Stepwise substitution of a nanobody against a LytTR-family DNA-binding domain

The target was the LytTR family transcriptional regulator DNA-binding domain-containing protein from Limosilactobacillus.

Target sequence: MNVNFSNILYISTTKFPHKLKIVTSNGQGEFSGDIKTIEQNYPLFFKASQSSLINLQNVETINTKKRLIKFSNNDYLKYSRSRSKELNNLYKSSQ

Starting nanobody: DVQLQASGGGSVQAGGSLRLSCVASQNIDRFRALGWYRQVPGSQRERVALIFFGRPTYAGSVEGRFTISRDNAKNSIYLQMNNLKPEDSAVYYCRAVSRNDYWGQGTQVTVSS

Structures and binding effects alike were computed, not measured, and may be wrong. Residues are numbered sequentially along each chain, not by an antibody scheme.

1. The first step made two substitutions in the starting nanobody, which served as the first parent (the best design so far): Phe52Met in CDR2 and Arg99His in CDR3. Phe52 had packed against target Leu56, Gln57, Leu90 and Ser94. Arg99 had hydrogen-bonded through its side chain to the backbone of target Ser82 and through its own backbone to target Asn89, while lying near the like-charged target Arg83. Carrying Phe52Met and Arg99His, the complex with the target was predicted to be far less stable than the parent, which was kept. Neither new side chain could be placed reliably, so the contacts do not explain the loss.

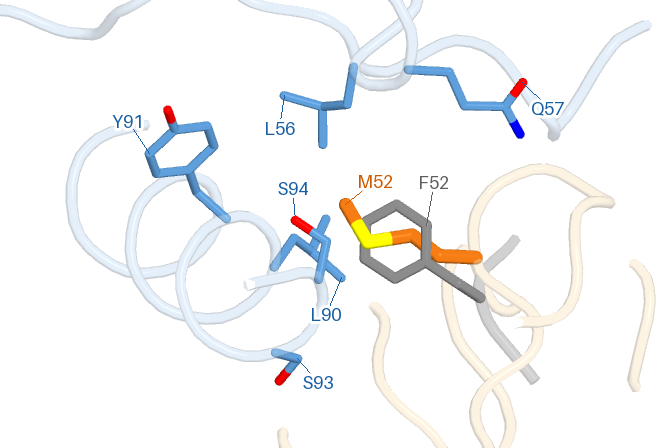
Phe52Met, with the old side chain in gray, the new one in orange, and target residues including Leu56, Gln57, Leu90 and Ser94 in blue. Throughout, dashed lines are the polar contacts of just the one model drawn; only those that persist from model to model count as bonds in the text.

2. The second step combined Ser98Gly and Asn100Asp, both in CDR3. Ser98 had made a backbone hydrogen bond to target Asn89, and the Asn100 side chain had hydrogen-bonded to target Lys85. The pair was predicted to leave the binder's hold on the target tighter than in the parent, and both substitutions were carried forward. Gly98 kept the backbone hydrogen bond, while Asp100 formed a salt bridge with Lys85. The new negative charge facing a lysine probably contributed, although the two changes were not tested apart.

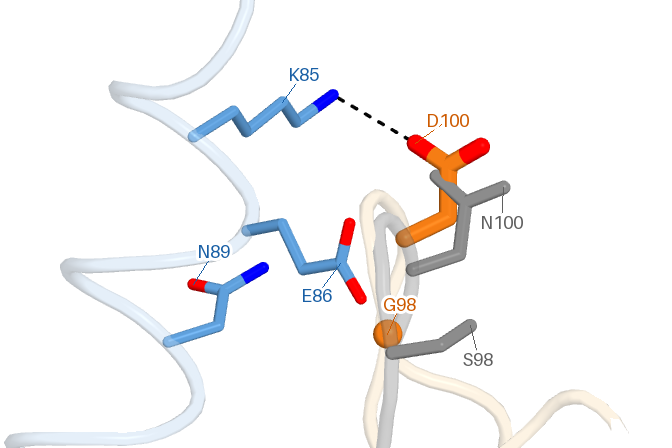
Ser98Gly and Asn100Asp, shown with target Lys85, Glu86 and Asn89.

3. The third step made three substitutions: Arg32Lys in CDR1, Phe53Leu in CDR2 and Arg99Val in CDR3. The Arg32 side chain had hydrogen-bonded to the backbone of target Pro43 and Phe45 and packed on Leu90. Phe53 had packed on target Leu44, Phe46, Leu56 and Leu90, and Arg99 had bonded to Ser82 and Asn89. On a quick pass, the triple change was predicted to help binding, and it became part of the parent. Lys32 kept the bond to Pro43 and packed on Leu44, Phe46 and Leu90. Leu53 packed on Leu44, Leu56 and Gln57 and gained a backbone hydrogen bond to Gln57. Val99 kept its backbone bond to Asn89 and packed on Lys85 and Glu86. Binder Arg47 also gained a hydrogen bond to the backbone of target Gln95. Removing a positive charge from the neighborhood of target Arg83 may have helped, but the three effects cannot be separated.

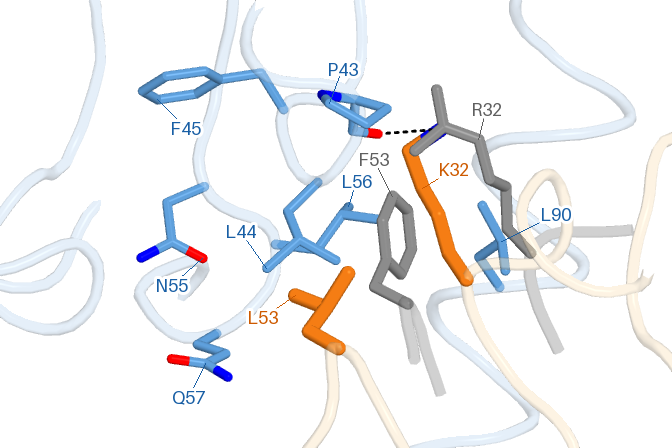
Phe53Leu and Arg32Lys, shown with target residues including Pro43, Leu44, Phe46, Leu56, Gln57 and Leu90.

4. The fourth step combined Ala33Leu in CDR1, Leu53Ser in CDR2 and Val99Tyr in CDR3. Ala33 had made only marginal contact with target Leu90 and Ser93. Leu53 had packed on Leu44, Leu56 and Gln57, with a backbone hydrogen bond to Gln57, and Val99 had packed on Lys85 and Glu86. Once the three substitutions were in the sequence, affinity was predicted to be higher, and all three were carried forward. Leu33 now packed on Ser93 and Ser94. Ser53 gave up the packing but kept its backbone bond, and Tyr99 packed on Lys85 while keeping its backbone bond to Asn89. Binder Arg95 gained a hydrogen bond to Ser93. The larger side chain at position 33 probably filled space that alanine had left open, though it was not tested alone.

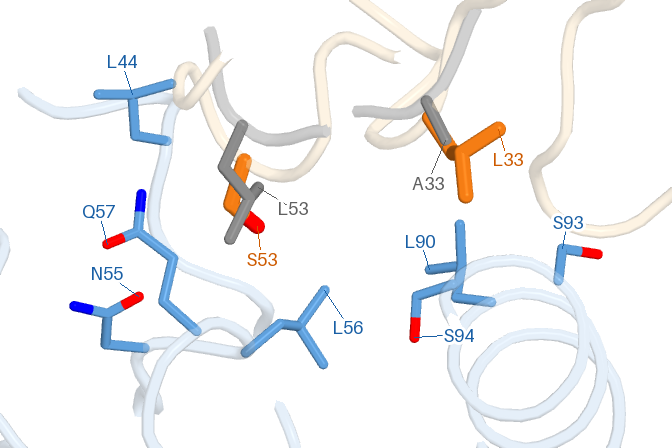
Leu53Ser and Ala33Leu, shown with target residues including Leu44, Leu56, Gln57, Ser93 and Ser94.

5. The fifth step changed two CDR1 residues, Lys32Ile and Leu33Tyr. Lys32 had hydrogen-bonded through its side chain to the backbone of target Pro43 and packed on Leu44, Leu56 and Leu90; Leu33 had packed on Ser93 and Ser94. Engineered into the parent, the pair was predicted to loosen binding to the target severely, and it was dropped. Ile32 still packed on Leu44, Leu56 and Leu90, and added Phe46, but an isoleucine side chain cannot hydrogen-bond, so the link to Pro43 was gone. Tyr33 touched only Ser93, and Arg95 lost its bond to that residue. The missing polar contact at position 32 is a plausible part of the cause.

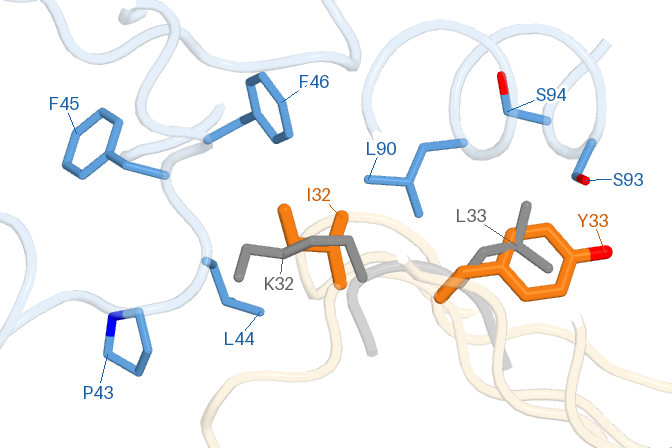
Lys32Ile and Leu33Tyr, shown with target residues including Pro43, Leu44, Phe46, Leu90, Ser93 and Ser94.

6. The sixth step paired Leu33Asn in CDR1 with Arg55Leu in CDR2. Leu33 had packed on target Ser93 and Ser94, and Arg55 on Gln57. Carrying both substitutions, the complex was predicted to be less stable than the parent, which was retained. Asn33 hydrogen-bonded to Ser93 and to the backbone of Leu90, and Leu55 still packed on Gln57. However, Lys32 no longer packed on Leu44 or Leu56, and Phe52 no longer reached Leu90. The new polar bonds may not have repaid this lost hydrophobic contact.

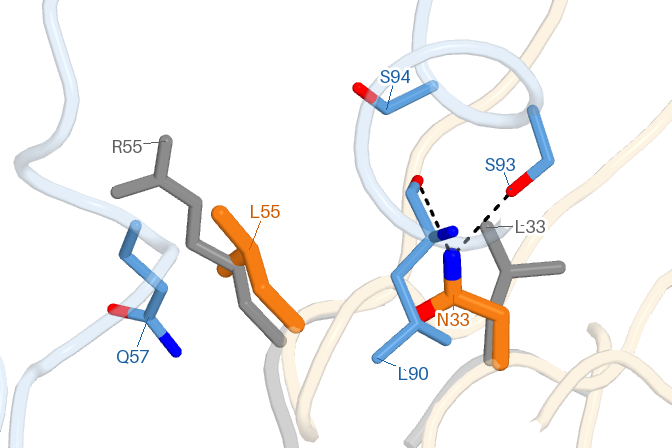
Leu33Asn and Arg55Leu, shown with target Gln57, Leu90, Ser93 and Ser94.

7. The seventh step changed two CDR2 residues, Phe52Leu and Arg55Leu. Phe52 had packed on target Leu56, Leu90 and Ser94, and Arg55 on Gln57. The pair was predicted to leave the binder's hold on the target looser than in the parent, and it was not kept. Leu52 packed on Leu56 and Gln57, and Leu55 on Gln57, while Ser53 lost its backbone hydrogen bond to Gln57. Placing a nonpolar side chain beside the polar Gln57 was perhaps unfavorable, but this step alone could not say which substitution mattered.

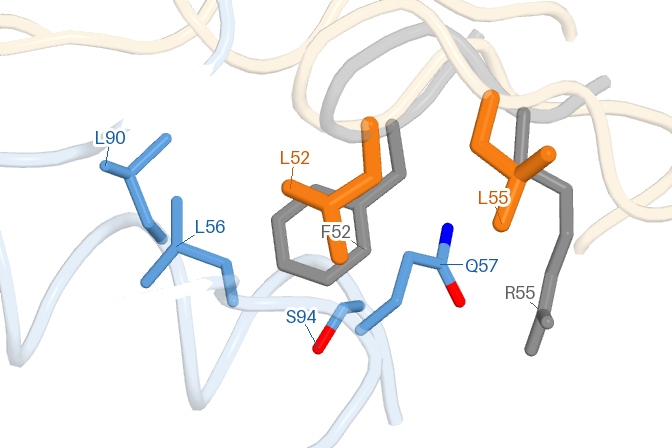
Phe52Leu and Arg55Leu, shown with target Leu56, Gln57, Leu90 and Ser94.

8. The eighth step combined Phe52Ser and Arg55Lys in CDR2 with Tyr99His in CDR3. Phe52 had packed on target Leu56, Leu90 and Ser94, Arg55 on Gln57, and Tyr99 on Lys85, with a backbone hydrogen bond to Asn89. On a quick pass, the triple change was predicted to hurt binding badly, and the parent stood. None of the three new residues had a dependable modelled position. Serine is too small and polar to replace the packing of phenylalanine, which may account for part of the loss.

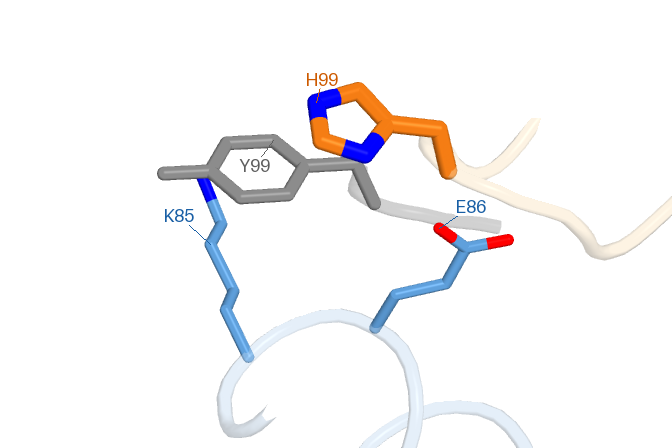
Tyr99His, shown with target Lys85 and Glu86.

9. The ninth step paired Phe52Leu with Arg55Lys in CDR2. As before, Phe52 had packed on target Leu56, Leu90 and Ser94, and Arg55 on Gln57. Once both substitutions were in the sequence, affinity was predicted to be higher, and both were carried forward. Leu52 packed on Leu56 and Ser94, and Lys55 on Gln57. Step 7 had differed only in placing leucine at position 55, so lysine was the better partner for Leu52. Its charged, flexible side chain may suit the polar Gln57 better, although the recorded packing on that residue was alike in both.

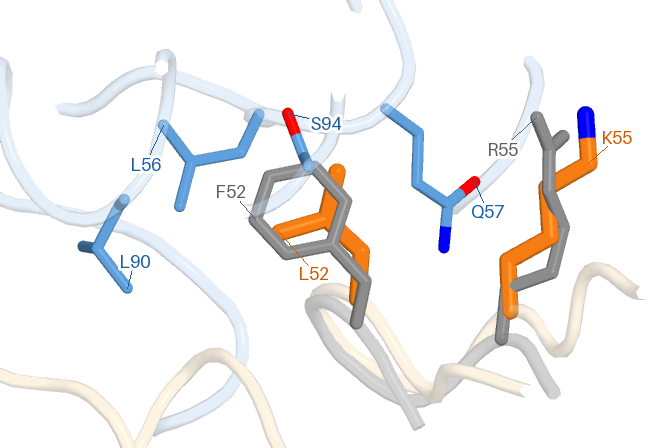
Phe52Leu and Arg55Lys, shown with target Leu56, Gln57, Leu90 and Ser94.

10. The tenth step made three substitutions: Leu52Thr and Ser53Thr in CDR2, and Val97Asn in CDR3. Leu52 had packed on target Leu56 and Ser94. The Ser53 side chain had hydrogen-bonded to the backbone of Leu44, and its backbone to Gln57. Val97 had packed on Asn89, Leu90 and Ser93. Engineered into the parent, the trio was predicted to loosen binding greatly, and it was dropped. The new residues could not be positioned with confidence. Two hydrophobic side chains had become polar next to Leu56 and Leu90, a likely but unproven cause.

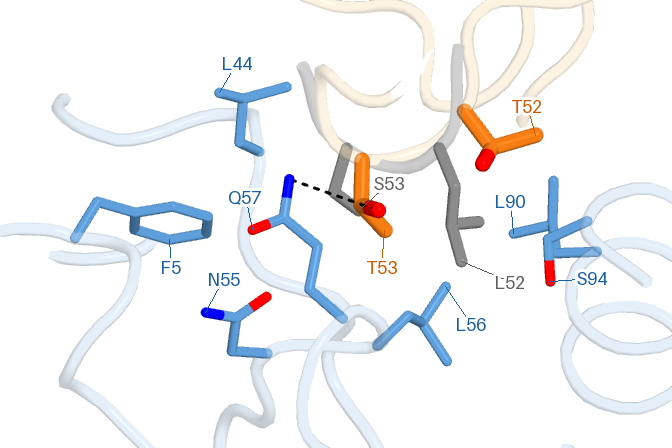
Ser53Thr and Leu52Thr, shown with target residues including Leu44, Leu56, Gln57, Leu90 and Ser94.

11. The eleventh step combined Lys32Arg in CDR1 with Leu52Phe and Ser53Phe in CDR2, restoring the starting residues at all three positions. Lys32 had bonded to the backbone of target Pro43 and packed on Leu44, Phe46, Leu56 and Leu90; Leu52 and Ser53 had made the contacts given in step 10. Carrying the three substitutions, the complex was predicted to be far less stable than the parent, which was kept. Arg32 held its bond to Pro43 but packed only on Leu90. Phe52 packed on Leu56, Gln57 and Ser94, and Phe53 on Leu44, Phe46, Leu56 and Leu90, yet both hydrogen bonds from position 53 were lost. The added aromatic bulk may have displaced better contacts of Lys32.

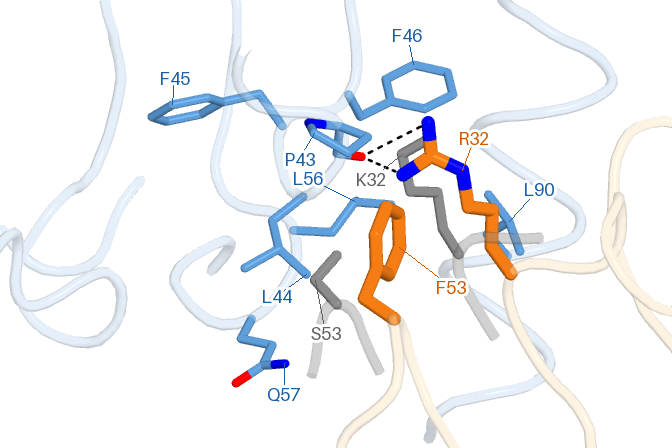
Lys32Arg and Ser53Phe, shown with target residues including Pro43, Leu44, Phe46, Leu56 and Leu90.

12. The twelfth step paired Lys32Val in CDR1 with Leu50Tyr in CDR2. Lys32 had bonded to the backbone of target Pro43 and packed on four hydrophobic target residues, whereas Leu50 had come only marginally near Ser93 and Ser94. The pair was predicted to leave the binder's hold on the target much looser than in the parent, and it was not kept. The model settled on no trustworthy position for either residue. Valine cannot supply the side-chain hydrogen bond that lysine made, which may be one factor.

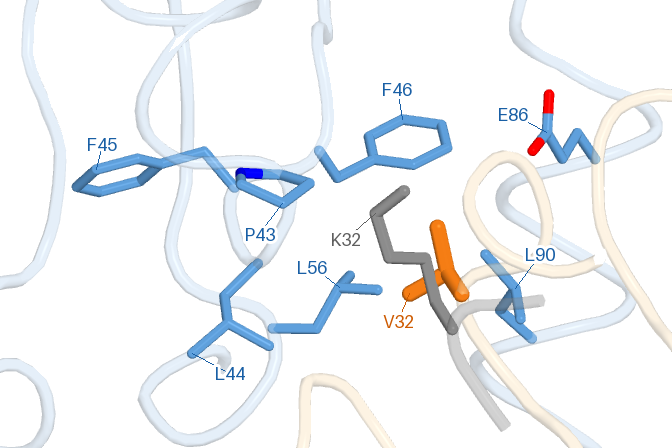
Lys32Val, shown with target residues including Pro43, Leu44, Phe46, Leu56 and Leu90.

13. The thirteenth step changed three neighboring CDR3 residues: Val97Tyr, Gly98Pro and Tyr99Thr. Val97 had packed on target Asn89, Leu90 and Ser93, Gly98 had made only slight contact, and Tyr99 had packed on Lys85 with a backbone bond to Asn89. On a quick pass, the triple change was predicted to hurt binding strongly, and the parent stood. Tyr97 packed on Glu86, Asn89 and Leu90 and hydrogen-bonded to Asn89, but Thr99 held no lasting contact, and Asp100 lost its salt bridge with Lys85. Proline is rigid and may have reshaped the loop, though no single substitution can be blamed.

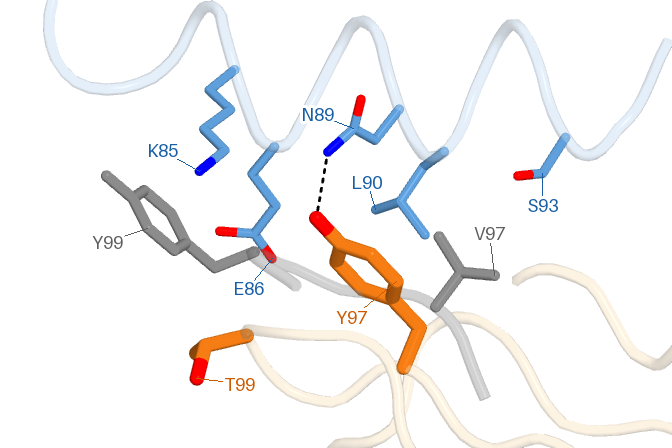
Val97Tyr and Tyr99Thr, shown with target Lys85, Glu86, Asn89, Leu90 and Ser93.

14. The fourteenth step paired Lys32Tyr in CDR1 with Tyr99Glu in CDR3. Lys32 had bonded to the backbone of target Pro43 and packed on Leu44, Phe46, Leu56 and Leu90; Tyr99 had packed on Lys85 and bonded through its backbone to Asn89. Once both substitutions were in the sequence, affinity was predicted to be much lower, and neither was kept. Both new residues lacked a credible placement. A glutamate might have been expected to suit Lys85, but Asp100 already paired with that lysine, and the contacts offer no firm explanation.

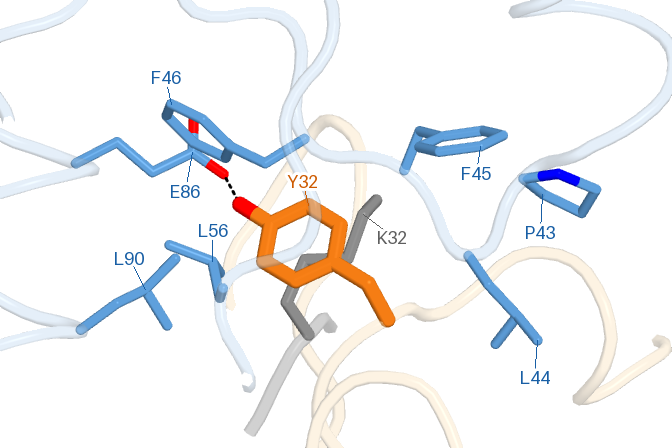
Lys32Tyr, shown with target residues including Pro43, Leu44, Phe46, Leu56 and Leu90.

15. The fifteenth step combined Leu52Ala and Ser53Arg in CDR2 with Tyr99Gly in CDR3. Leu52 had packed on target Leu56 and Ser94, Ser53 had bonded to Leu44 and Gln57, and Tyr99 had packed on Lys85 and bonded to Asn89. Engineered into the parent, the trio was predicted to loosen binding drastically, and it was dropped. No reliable contacts could be assigned to the new residues. Alanine and glycine offer much less surface than leucine and tyrosine, so lost packing is a reasonable inference.

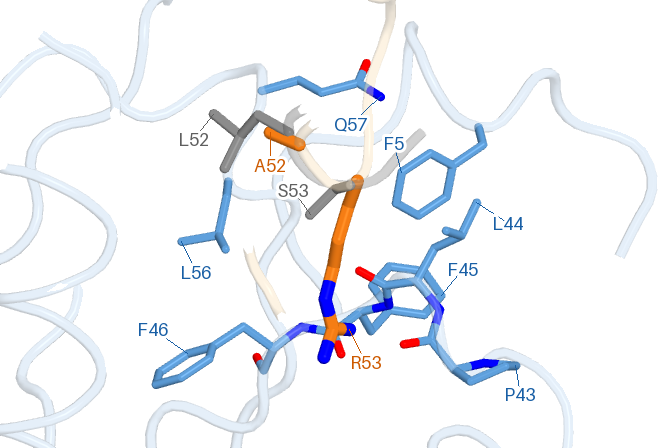
Ser53Arg and Leu52Ala, with the variant laid onto the earlier design's pose, shown with target residues including Leu44, Leu56 and Gln57.

16. The sixteenth step made two CDR3 substitutions, Val97Glu and Tyr99Arg. Val97 had packed on target Asn89, Leu90 and Ser93, and Tyr99 on Lys85, with a backbone bond to Asn89. Carrying both, the complex was predicted to be far less stable than the parent, which was retained. Glu97 packed on Leu90 and hydrogen-bonded to Ser93. Arg99 lay near the like-charged target Arg83, and its backbone bonded to Glu86 instead of Asn89. The Asp100 salt bridge and the Arg47 bond to Gln95 both disappeared. Charge repulsion around Arg83 probably contributed.

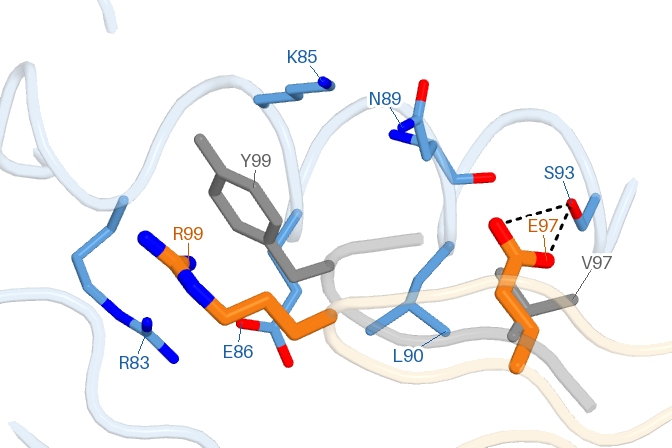
Val97Glu and Tyr99Arg, shown with target residues including Arg83, Lys85, Asn89, Leu90 and Ser93.

17. The seventeenth step paired Leu33Tyr in CDR1 with Tyr99Phe in CDR3. Leu33 had packed on target Ser93 and Ser94, and Tyr99 on Lys85, with its backbone bond to Asn89. The pair was predicted to leave the binder's hold on the target looser than in the parent, and it was not kept. Tyr33 packed on Leu90, Ser93 and Ser94 and hydrogen-bonded to the backbone of Ser93, while Phe99 preserved both contacts of Tyr99. The modelled contacts were no poorer, so they do not explain the decline.

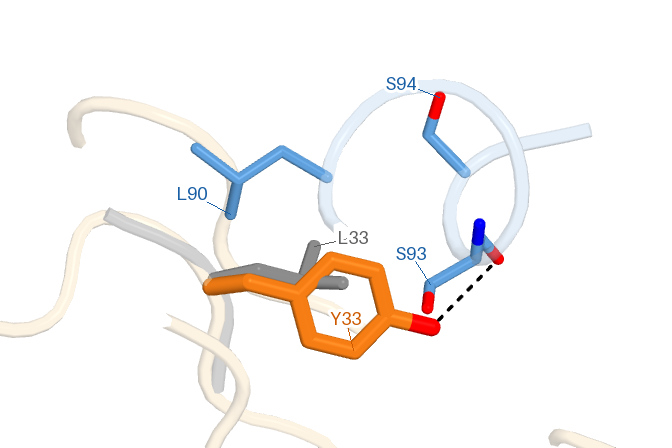
Leu33Tyr, shown with target Leu90, Ser93 and Ser94.

18. The eighteenth step combined Leu33Thr in CDR1 with Leu52Tyr and Ser53Leu in CDR2. Leu33 had packed on target Ser93 and Ser94, Leu52 on Leu56 and Ser94, and Ser53 had bonded to Leu44 and Gln57. On a quick pass, the triple change was predicted to hurt binding severely, and the parent stood. Thr33 bonded to and packed on Ser93, Tyr52 touched only Ser94, and Leu53 packed on Leu56 and Gln57 without either hydrogen bond. Arg95 also lost its bond to Ser93. The loss of polar contacts at position 53 may have mattered.

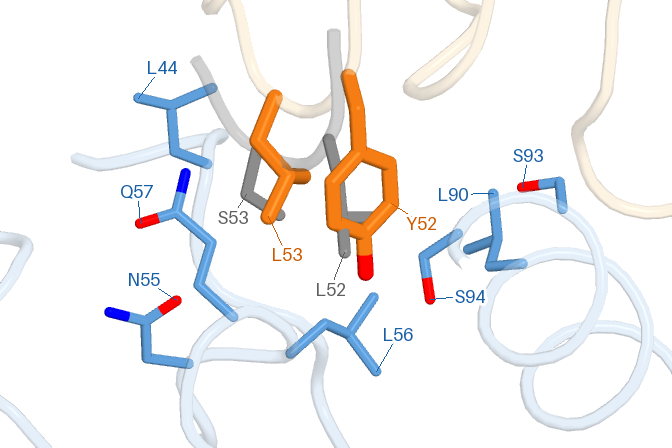
Ser53Leu and Leu52Tyr, shown with target residues including Leu44, Leu56, Gln57, Ser93 and Ser94.

19. The nineteenth step paired Ser53Tyr in CDR2 with Tyr99Trp in CDR3. Ser53 had bonded through its side chain to the backbone of target Leu44 and through its backbone to Gln57; Tyr99 had packed on Lys85 and bonded to Asn89. Once both substitutions were in the sequence, affinity was predicted to be much lower, and neither was kept. The modelled positions were too uncertain to interpret. Both new side chains were larger, so crowding is possible.

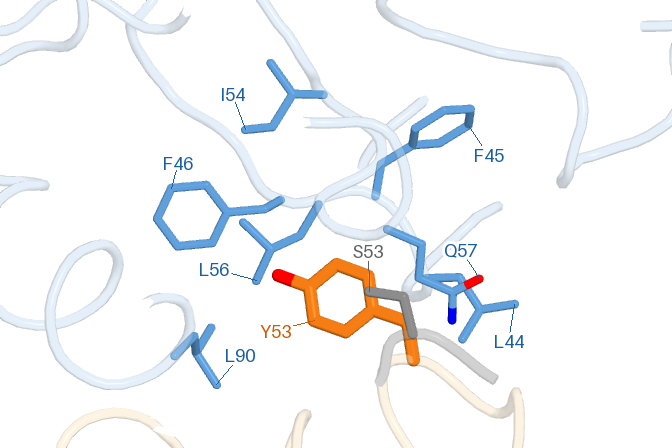
Ser53Tyr, shown with target residues including Leu44, Phe46, Leu56, Gln57 and Leu90.

The best design overall was the one from step 9. It differed from the starting nanobody by Arg32Lys, Ala33Leu, Phe52Leu, Phe53Ser, Arg55Lys, Ser98Gly, Arg99Tyr and Asn100Asp, and was predicted to bind far more strongly.

Final nanobody: DVQLQASGGGSVQAGGSLRLSCVASQNIDRFKLLGWYRQVPGSQRERVALILSGKPTYAGSVEGRFTISRDNAKNSIYLQMNNLKPEDSAVYYCRAVGYDDYWGQGTQVTVSS

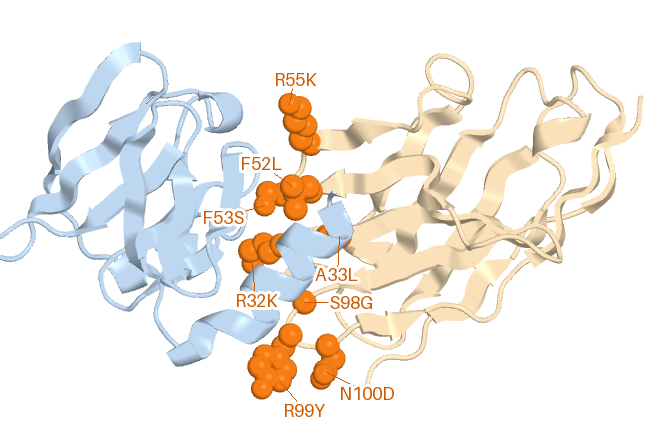
The whole final complex, with the target in pale blue, the binder in pale orange, and the side chains that differ from the start as orange spheres.

What the predictions favored was a binder that matched a hydrophobic patch with polar edges. At position 32, lysine both packed on target Leu44, Phe46, Leu56 and Leu90 and bonded to the backbone of Pro43; isoleucine, valine, tyrosine and a return to arginine all appeared in weaker combinations. Position 33 favored leucine against Ser93 and Ser94, over asparagine, threonine or tyrosine.

In CDR2, position 52 favored a medium-sized hydrophobic residue, leucine, against Leu56 and Ser94; small or polar replacements appeared only in much weaker designs. Position 53 favored serine, which bonded to Leu44 and Gln57, and bulky or charged residues there are best avoided. Position 55 gave the clearest comparison: beside Leu52, lysine was favored over leucine.

In CDR3, valine at position 97 suited Asn89, Leu90 and Ser93, while asparagine, tyrosine and glutamate all came in losing combinations. Position 99 favored tyrosine on Lys85, and arginine there risked repulsion from Arg83. Aspartate at position 100 suited Lys85, and changes that cost this salt bridge coincided with much weaker predicted binding. Arg47 and Arg95, never substituted, supplied bonds to Gln95 and Ser93 that seem worth preserving.

Most substitutions were tested in groups, so apart from the comparison at position 55, these preferences remain tentative.